# Building a minibinder against the DUF5666 domain-containing protein of Paracidovorax wautersii

Our target is the DUF5666 domain-containing protein from Paracidovorax wautersii.

Target sequence: MSRPQESKQVWSLEGRYLYPLYSPRGTVEGVLIDVGGTPAQFTFAPHDDDAARAFDAVRAGQQVLVEGTQAPPPRHGAAVHEVYAFERLVAVDGKPHAPQEPVREVNGRVARIHHARHGEPNGVVLDTGDFIHTRPEGYAALRLQPGDAVTAAGPARPLRGAGATGYVIEAHTLNGQPLAGPSPRPQE

Starting binder: PLLRPPDLRVRARVETRVERGIEAEVYIVRIGDNIFVYLYYERDGRTVVHFSNFKSLKYFEILEILPQ

Predicted structure:
């Protein structure tokens, strides 16, 4: 016998979001969607806060595209609909879904100017270890220099790599000022 | 899941909401008044199986029918 629980096959289902499914402890442990008149359940891995958070902004009746692996039927009783182990929310109302990142505010002093892969300035790294990312247009307007005090806020994710301990902040505000919107094309 | 042999099976280059120009097997099954479409393609060493009722939101567009 093989290991039938492992799946090399990912199911991609499109349907209308119905409602969340709760654990007995009151957490959200899955979602139910209506796939062309047939319900399909996507159950989150234990303690998968990112999966639950992905659906926080989704409302009943919105079209969702969800991926998961097919779960085995229960050993006792019968499932009343198909159940999938949730992997990813791909799209909401036809628009690709990006994982939400928590907003962070950081305070520090500029340690160095950061440069994009082609050498243009695209932000600063603070003495806190945090990288404040800006578009080149936004960077030029800020006139930041090493030693300048910075307070910045925006969606954040951990920096990766050996020795990294801070976050990259996609700054929406810097020193209390809103930053300009992004360039429409990355080749500028 | 595929419940019976498909009425039509073709290889095609398709574009989806998240995949650009991939090769896929497209299986079409008619049950009563409904047309169901299964799309099978490879992604990162796994087979992705998309299932939809043709009357629902369109997931993919066929760019080119490929030879067998």
């Amino acid at each position: 016998m093989s290991r039938p629980q492992e799946s090399k096959q990912v199911w991609s289902l499109e349907g209308r979001y119905l409602y969340p499914l709760y654990s007995p402890r009151g957490t959200v442990e899955g979602v139910l969607i209506d796939v062309g008149g047939t319900p399909a359940q996507f159950t989150f891995a234990p303690h998968d806060d990112d999966a639950a958070r992905a659906f926080d902004a989704v409302r009943a009746g919105q079209q969702v595209l969800v991926e998961g692996t097919q779960a085995p039927p229960p050993r006792h009783g019968a499932a009343v609909h198909e159940v999938y182990a949730f992997e990813r929310l791909v799209a909401v109302d036809g628009k690709p879904h990006a994982p939400q990142e928590p907003v962070r505010e950081v305070n520090g002093r500029v340690a160095r100017i950061h440069h994009a892969r082609h050498g243009e300035p695209n932000g600063v790294v603070l003495d806190t270890g945090d990288f404040i990312h800006t578009r080149p247009e936004g960077y030029a307007a800020l006139r930041l220099q090493p030693g300048d005090a910075v307070t910045a806020a925006g969606p954040a994710r951990p920096l990766r790599g050996a020795g990294a301990t801070g976050y990259v902040i996609e700054a929406h505000t810097l020193n209390g000022q809103p930053l300009a919107g992004p360039s429409p094309r990355p080749q500028e | 899941p595929l419940l019976r042999p498909p009425d039509l099976r073709v290889r095609a280059r398709v574009e989806t909401r998240v995949e650009r120009g991939i090769e896929a097997e497209v299986y079409i099954v008619r049950i009563g008044d409904n047309i169901f479409v299964y799309l099978y393609y490879e992604r990162d060493g796994r087979t992705v199986v998309h299932f939809s009722n043709f009357k629902s939101l369109k997931y993919f567009e066929i760019l080119e029918i490929l030879p067998q």

Nothing here was tested at the bench: the structures come from a model, and so does every statement about how well a design binds.

## The N-terminus and a loop

We begin at the binder's first residue, in the loop that opens the chain. The mutation is P1R, and in the starting design, our first reference, P1 rests against the target's W11. What would you expect from a long, charged side chain there? The P1R substitution is predicted to be neutral with respect to affinity for the target. R1 still lies against W11, so the main contact survives the swap, which may be why little changes. The starting design stays as the reference.

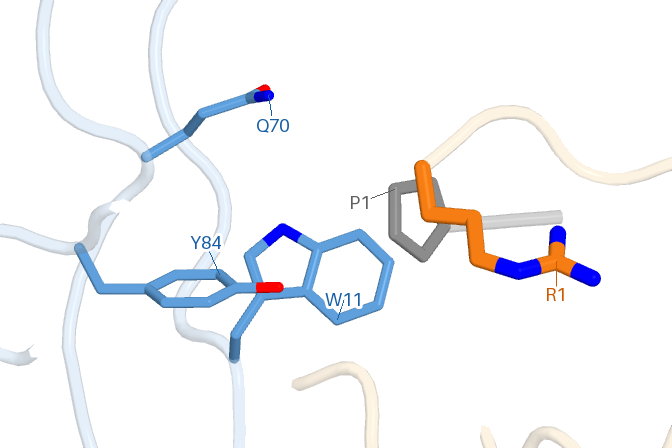
Close-up of P1R, with the old side chain in gray, the new one in orange and the target's residues, W11, Q70 and Y84, in blue. In every panel, a dashed line is a polar contact in that particular model; only those that persist from model to model count as bonds in the text.

The next round moves to another binder loop with G21N. G21 has no steady contact with the target. With G21N in place, predicted binding to the target is stronger than for the reference. N21 doesn't touch the target either, so its own contacts can't explain the gain. What does change is the pose: the binder's H50 now reaches the target's L65, and S56 hydrogen-bonds to E14, while some older contacts around S12 and L13 are lost. G21N becomes part of the reference.

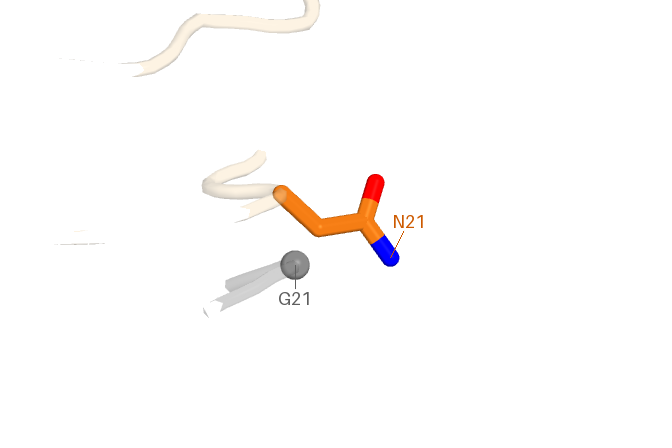
Close-up of G21N, where no target residue is close enough to be drawn.

## Strand 4 and the charges around it

Now three mutations at once: R17K + R43A + V49G. In the reference, R17 forms a salt bridge with the target's E14 and leans on G94. R43, on strand 3, has a salt bridge with E67, though it also sits near the like-charged R88. V49, on strand 4, covers Q9 and W11 while its backbone pairs with V10 and S12. The triple variant is set against the reference, and its modelled binding to the target is found to be far inferior. K17 keeps the salt bridge to E14 and G49 keeps the backbone pairing, but A43 touches nothing and G49 has no side chain to cover W11. The pose also shifts, and R46 loses its salt bridge with E87. Lost charge and lost greasy surface are both plausible causes, but this round can't separate them. The reference stands.

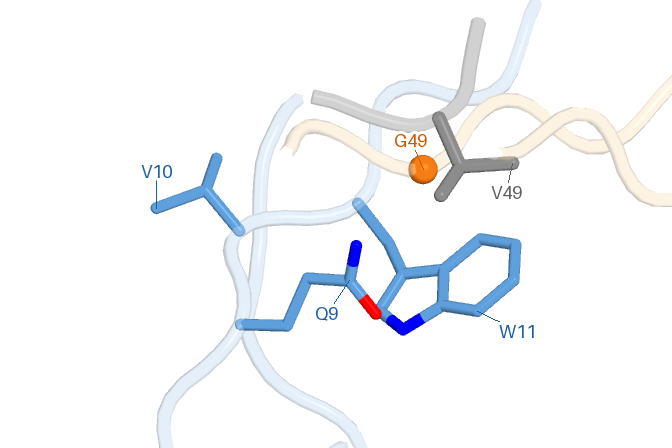
Close-up of V49G, with the target's Q9, V10 and W11.

Two neighbors on strand 4 change next: F51H + S52Y. F51 pairs through its backbone with the target's S12 and E14, and its ring lies against V35. S52 is small and sits against E14. The F51H + S52Y substitution is predicted to reduce affinity for the target sharply. H51 keeps the backbone pairing but now meets L13 instead of V35, Y52 turns to L65, and H50 loses its own contact with L65. Histidine is more polar than phenylalanine, so it may suit this greasy patch less well, though the tyrosine could be just as much to blame. We keep the reference.

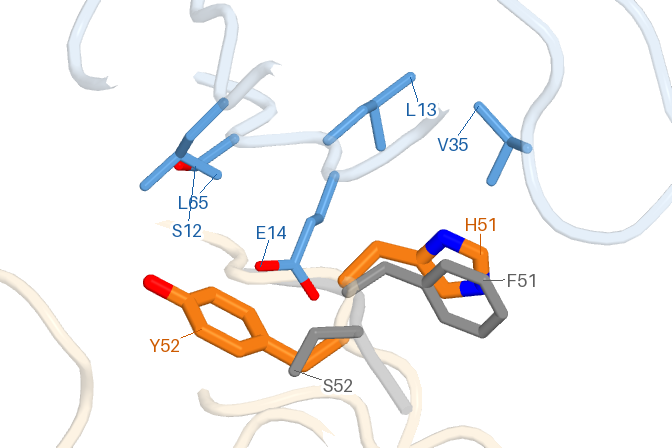
Close-up of F51H + S52Y, with the target's S12, L13, E14, V35 and L65.

Position 51 comes up again, this time as L2V + F51M. L2, near the N-terminus, has no steady contact at this stage, and F51 is as we left it. With L2V + F51M in place, binding to the target is predicted to be weaker than for the reference. V2 touches nothing. M51 reaches both L13 and V35, yet its backbone bond to E14 is gone, and so are the contacts S52 and S56 made with that same residue. Losing that hold on E14 may outweigh the extra greasy contact, but neither mutation can be singled out. Again the reference stays.

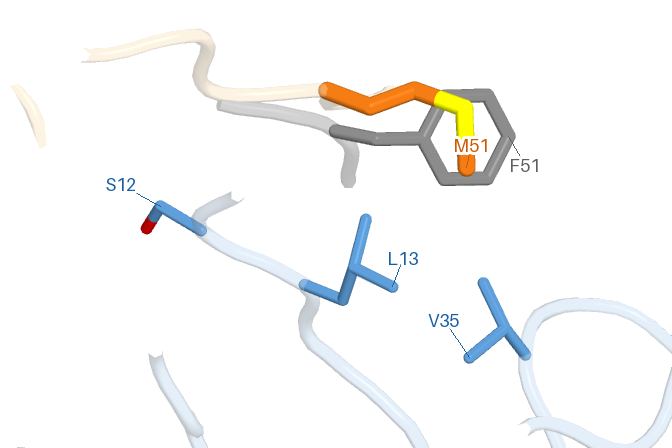
Close-up of F51M, with the target's S12, L13 and V35.

## Strand 5, then back to strand 4

On strand 5 we try E61R, a full reversal of charge. E61 has no steady contact with the target. The E61R variant is set against the reference, and its computed binding to the target is found to be inferior. R61 makes no contact either, but the pose shifts. R17 gives up its salt bridge with E14 for contacts with L65 and the backbone of G94, and H50 loses its hydrogen bond to S12. The lost salt bridge may contribute, but nothing at position 61 itself explains the result. The mutation is dropped.

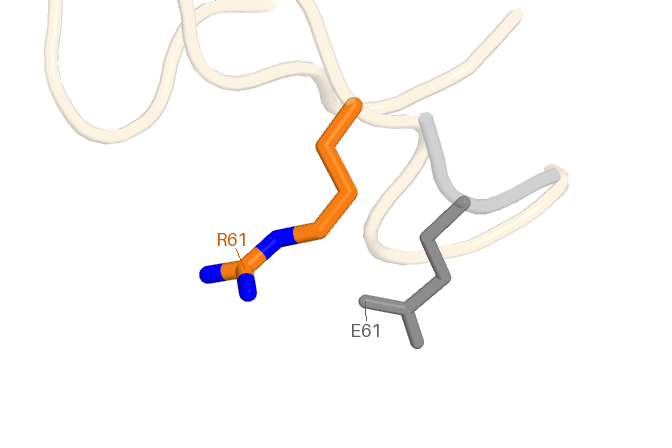
Close-up of E61R, with the old binder laid onto the new pose and no target residue close enough to be drawn.

Here is a round worth guessing: S52R. S52 sits against the target's E14, an acid, and arginine brings a positive charge right to it. The S52R substitution is predicted to reduce affinity for the target, and by a wide margin. R52 does form the salt bridge with E14. But next door F51 loses its backbone bond to that same residue, and R46 loses its hydrogen bond to the backbone of K8. Perhaps the new charge pair costs more than it brings, because the larger side chain disturbs its neighbors. The reference keeps its serine.

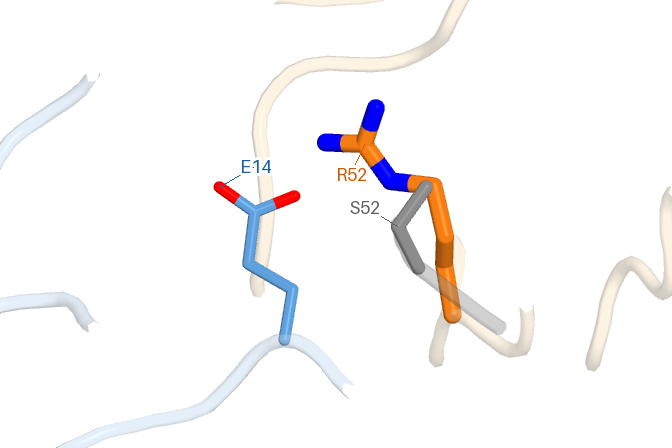
Close-up of S52R, with the target's E14.

The same position then gets a large side chain with no charge: S52F. With S52F in place, binding to the target is expected to be weaker than for the reference. F52 still lies against E14, but contacts farther away disappear: P1 and Y38 both leave W11, and V18 leaves V90. A bulky, greasy ring has little to offer an acid, which may be part of the reason. Serine stays.

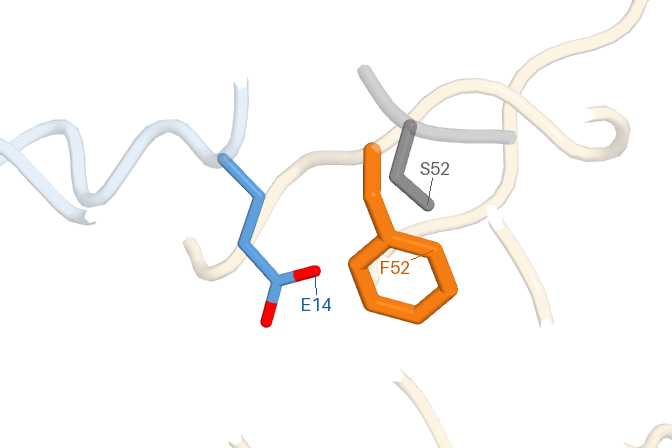
Close-up of S52F, with the target's E14.

Still on strand 4, the mutation is V48F. V48 makes only light contact with the target's V10 and S12, so there seems to be room for more. The V48F variant is set against the reference, and its predicted binding to the target is found to be inferior. F48 does settle against V10, and V18 and T47 pick up contacts with L65 and Q9. Against that, R46 loses its hydrogen bond to the backbone of K8. One reading is that added greasy surface doesn't make up for a lost polar contact. The reference is unchanged.

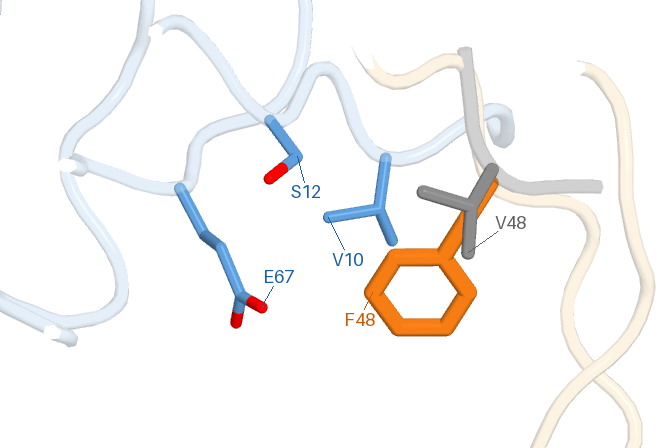
Close-up of V48F, with the target's V10, S12 and E67.

Next comes a pair, T47K + F54Y. T47 pairs with the target's V10 through its backbone, and F54, in the loop after strand 4, touches nothing steadily. The T47K + F54Y substitution is predicted to enhance affinity for the target. K47 keeps the backbone pairing, and Y54 still makes no contact. Around them, V48 now sits against V10, F51 reaches the target's G36, and the backbone of N53 hydrogen-bonds to E14, while R17 loses its salt bridge with E14. The fuller contact along strand 4 may account for the gain, but we can't say which mutation brings it. Both enter the reference.

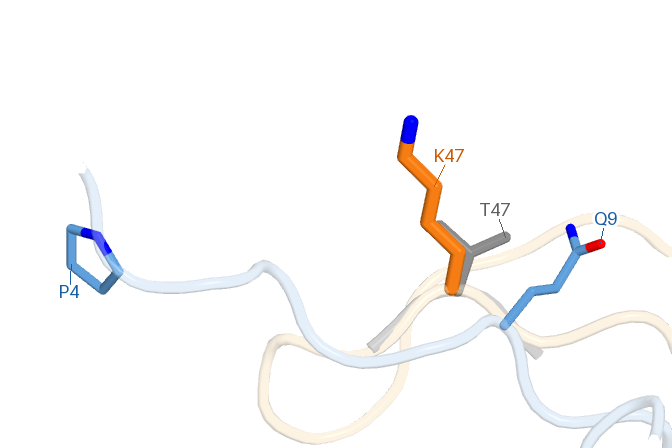
Close-up of T47K, with the target's P4 and Q9.

## Charge at the rim

Back on strand 5, the mutation is K58D. K58 has no steady contact with the target. With K58D in place, modelled binding to the target is much weaker than for the reference. D58 lies close to the target's E14, negative beside negative, and repulsion is the likely reason. H50 also loses its packing against S12, and F51 leaves G36. Lysine stays.

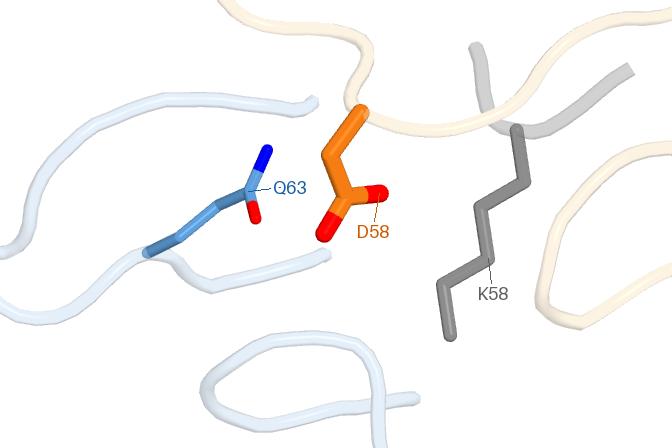
Close-up of K58D, with the old binder laid onto the new pose and the target's Q63.

Then R46M. R46, on strand 4, is a busy residue: it has a salt bridge with the target's E87, hydrogen-bonds to the backbone of K8 and lies along S7 and V10. The R46M variant is set against the reference, and its predicted binding to the target is found to be inferior. M46 keeps only the contact with V10. Methionine carries no charge, so it can't answer E87, and that probably explains the loss. Arginine remains.

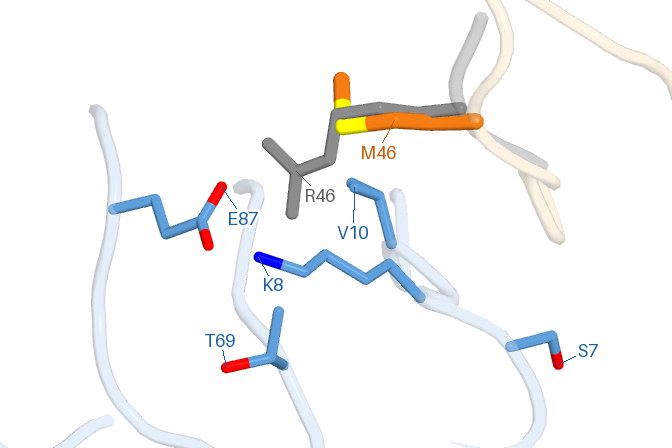
Close-up of R46M, with the target's S7, K8, V10, T69 and E87.

## Strands 3 and 4 together

A triple follows: I31T + F36I + H50N. I31, on strand 2, touches nothing on the target. F36, on strand 3, rests on the target's G36. H50 hydrogen-bonds to S12 and also covers S12 and L65. The triple substitution is predicted to reduce affinity for the target strongly. T31 and I36 make no contact. N50 still hydrogen-bonds to S12 but no longer covers L65, while V18 leaves V90 and S52 leaves E14. Asparagine is smaller than histidine and has no ring, which may matter at L65, though the three mutations can't be told apart. None is kept.

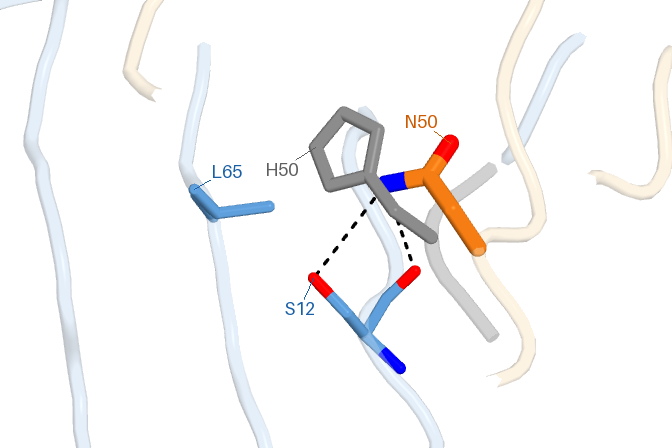
Close-up of H50N, with the target's S12 and L65.

Another triple, R43V + F51Y + N53Q. R43 holds its salt bridge with the target's E67, F51 pairs with S12 and E14 and lies against V35 and G36, and the backbone of N53 bonds to E14. With all three in place, binding to the target is predicted to be far weaker than for the reference. V43 and Q53 touch nothing. Y51 keeps its pairing and gains L13 but leaves G36. R17 regains a salt bridge with E14 and R46 gains one with E67, so charge pairs alone don't rescue the design. Losing R43's charge may hurt, but the blame is shared. The reference holds.

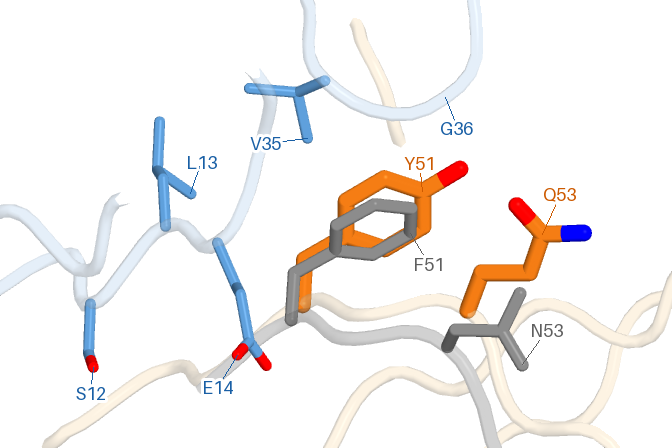
Close-up of F51Y + N53Q, with the target's S12, L13, E14, V35 and G36.

## The N-terminus and the paired strands

We return to the first residue with P1M. P1 now touches the target's W11 and E82. The P1M variant is set against the reference, and its computed binding to the target is found to be indistinguishable. M1 stays on W11 and trades E82 for V35. As with arginine, keeping W11 covered may be enough. Proline stays.

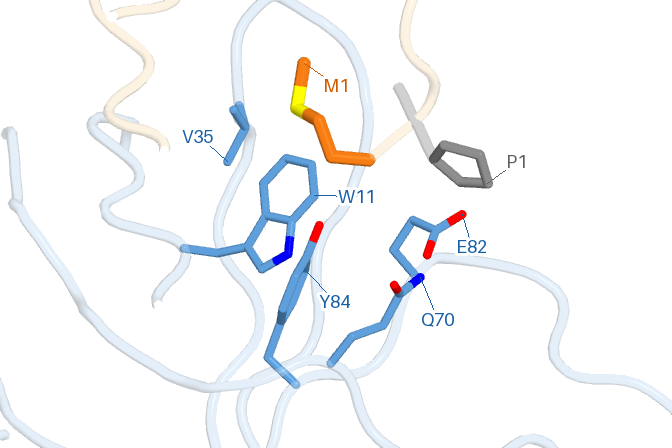
Close-up of P1M, with the target's W11, V35, Q70, E82 and Y84.

Now E15D + F36Y + F51I. E15, on strand 1, has no steady contact. F36 rests on the target's G36, and F51 pairs with S12 and E14 while lying against V35 and G36. The triple substitution is predicted to enhance affinity for the target. D15 still touches nothing, and Y36 stays on G36. I51 keeps the backbone pairing but moves its side chain to L13, and L3 takes over from P1 against W11. A compact greasy side chain suits a leucine, which may help, but the credit belongs to the three together. All of them join the reference.

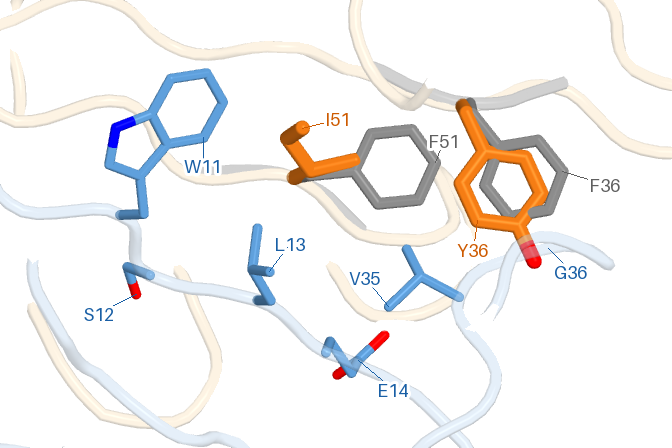
Close-up of F36Y + F51I, with the target's W11, S12, L13, E14, V35 and G36.

## The whole design

That reference is the best design overall, with predicted binding far stronger than the start. It carries G21N, T47K + F54Y and E15D + F36Y + F51I.

Final binder: PLLRPPDLRVRARVDTRVERNIEAEVYIVRIGDNIYVYLYYERDGRKVVHISNYKSLKYFEILEILPQ

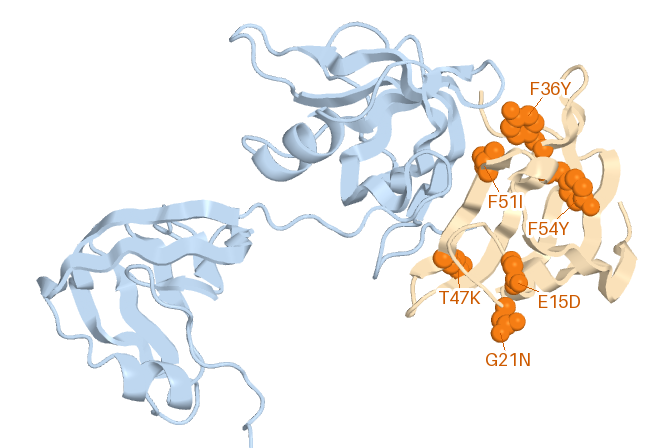
The whole final complex, with the target in pale blue, the binder in pale orange and the side chains that differ from the start as orange spheres.

## What this target wants from a binder

The predictions favor a binder whose strand 4 pairs with the target's strand from V10 to E14. Within it, position 46 wants a positive charge for E87; that is the clearest charge lesson, because R46M was tried alone. Position 43 probably wants one too, for E67, although both of its replacements came with other mutations.

Position 52 should stay small. Arginine and phenylalanine each do worse there alone, and tyrosine does worse in a pair, even though E14 looks like an invitation to add charge. V48 is also better left alone than enlarged to phenylalanine. V49 covers W11, and its loss to glycine coincides with a large drop, but never in isolation.

Position 51 faces a greasy patch, L13 and V35. Isoleucine sits there in the best design, while histidine, methionine and tyrosine all appear in weaker ones, always with company. Histidine at 50, touching both S12 and L65, looks worth keeping on similar, equally shared evidence.

Near E14, avoid negative charge, as K58D shows. Position 1 tolerates proline, arginine or methionine, so long as W11 stays covered. And some residues matter without touching the target: G21N helps and E61R hurts, for reasons the contacts don't settle.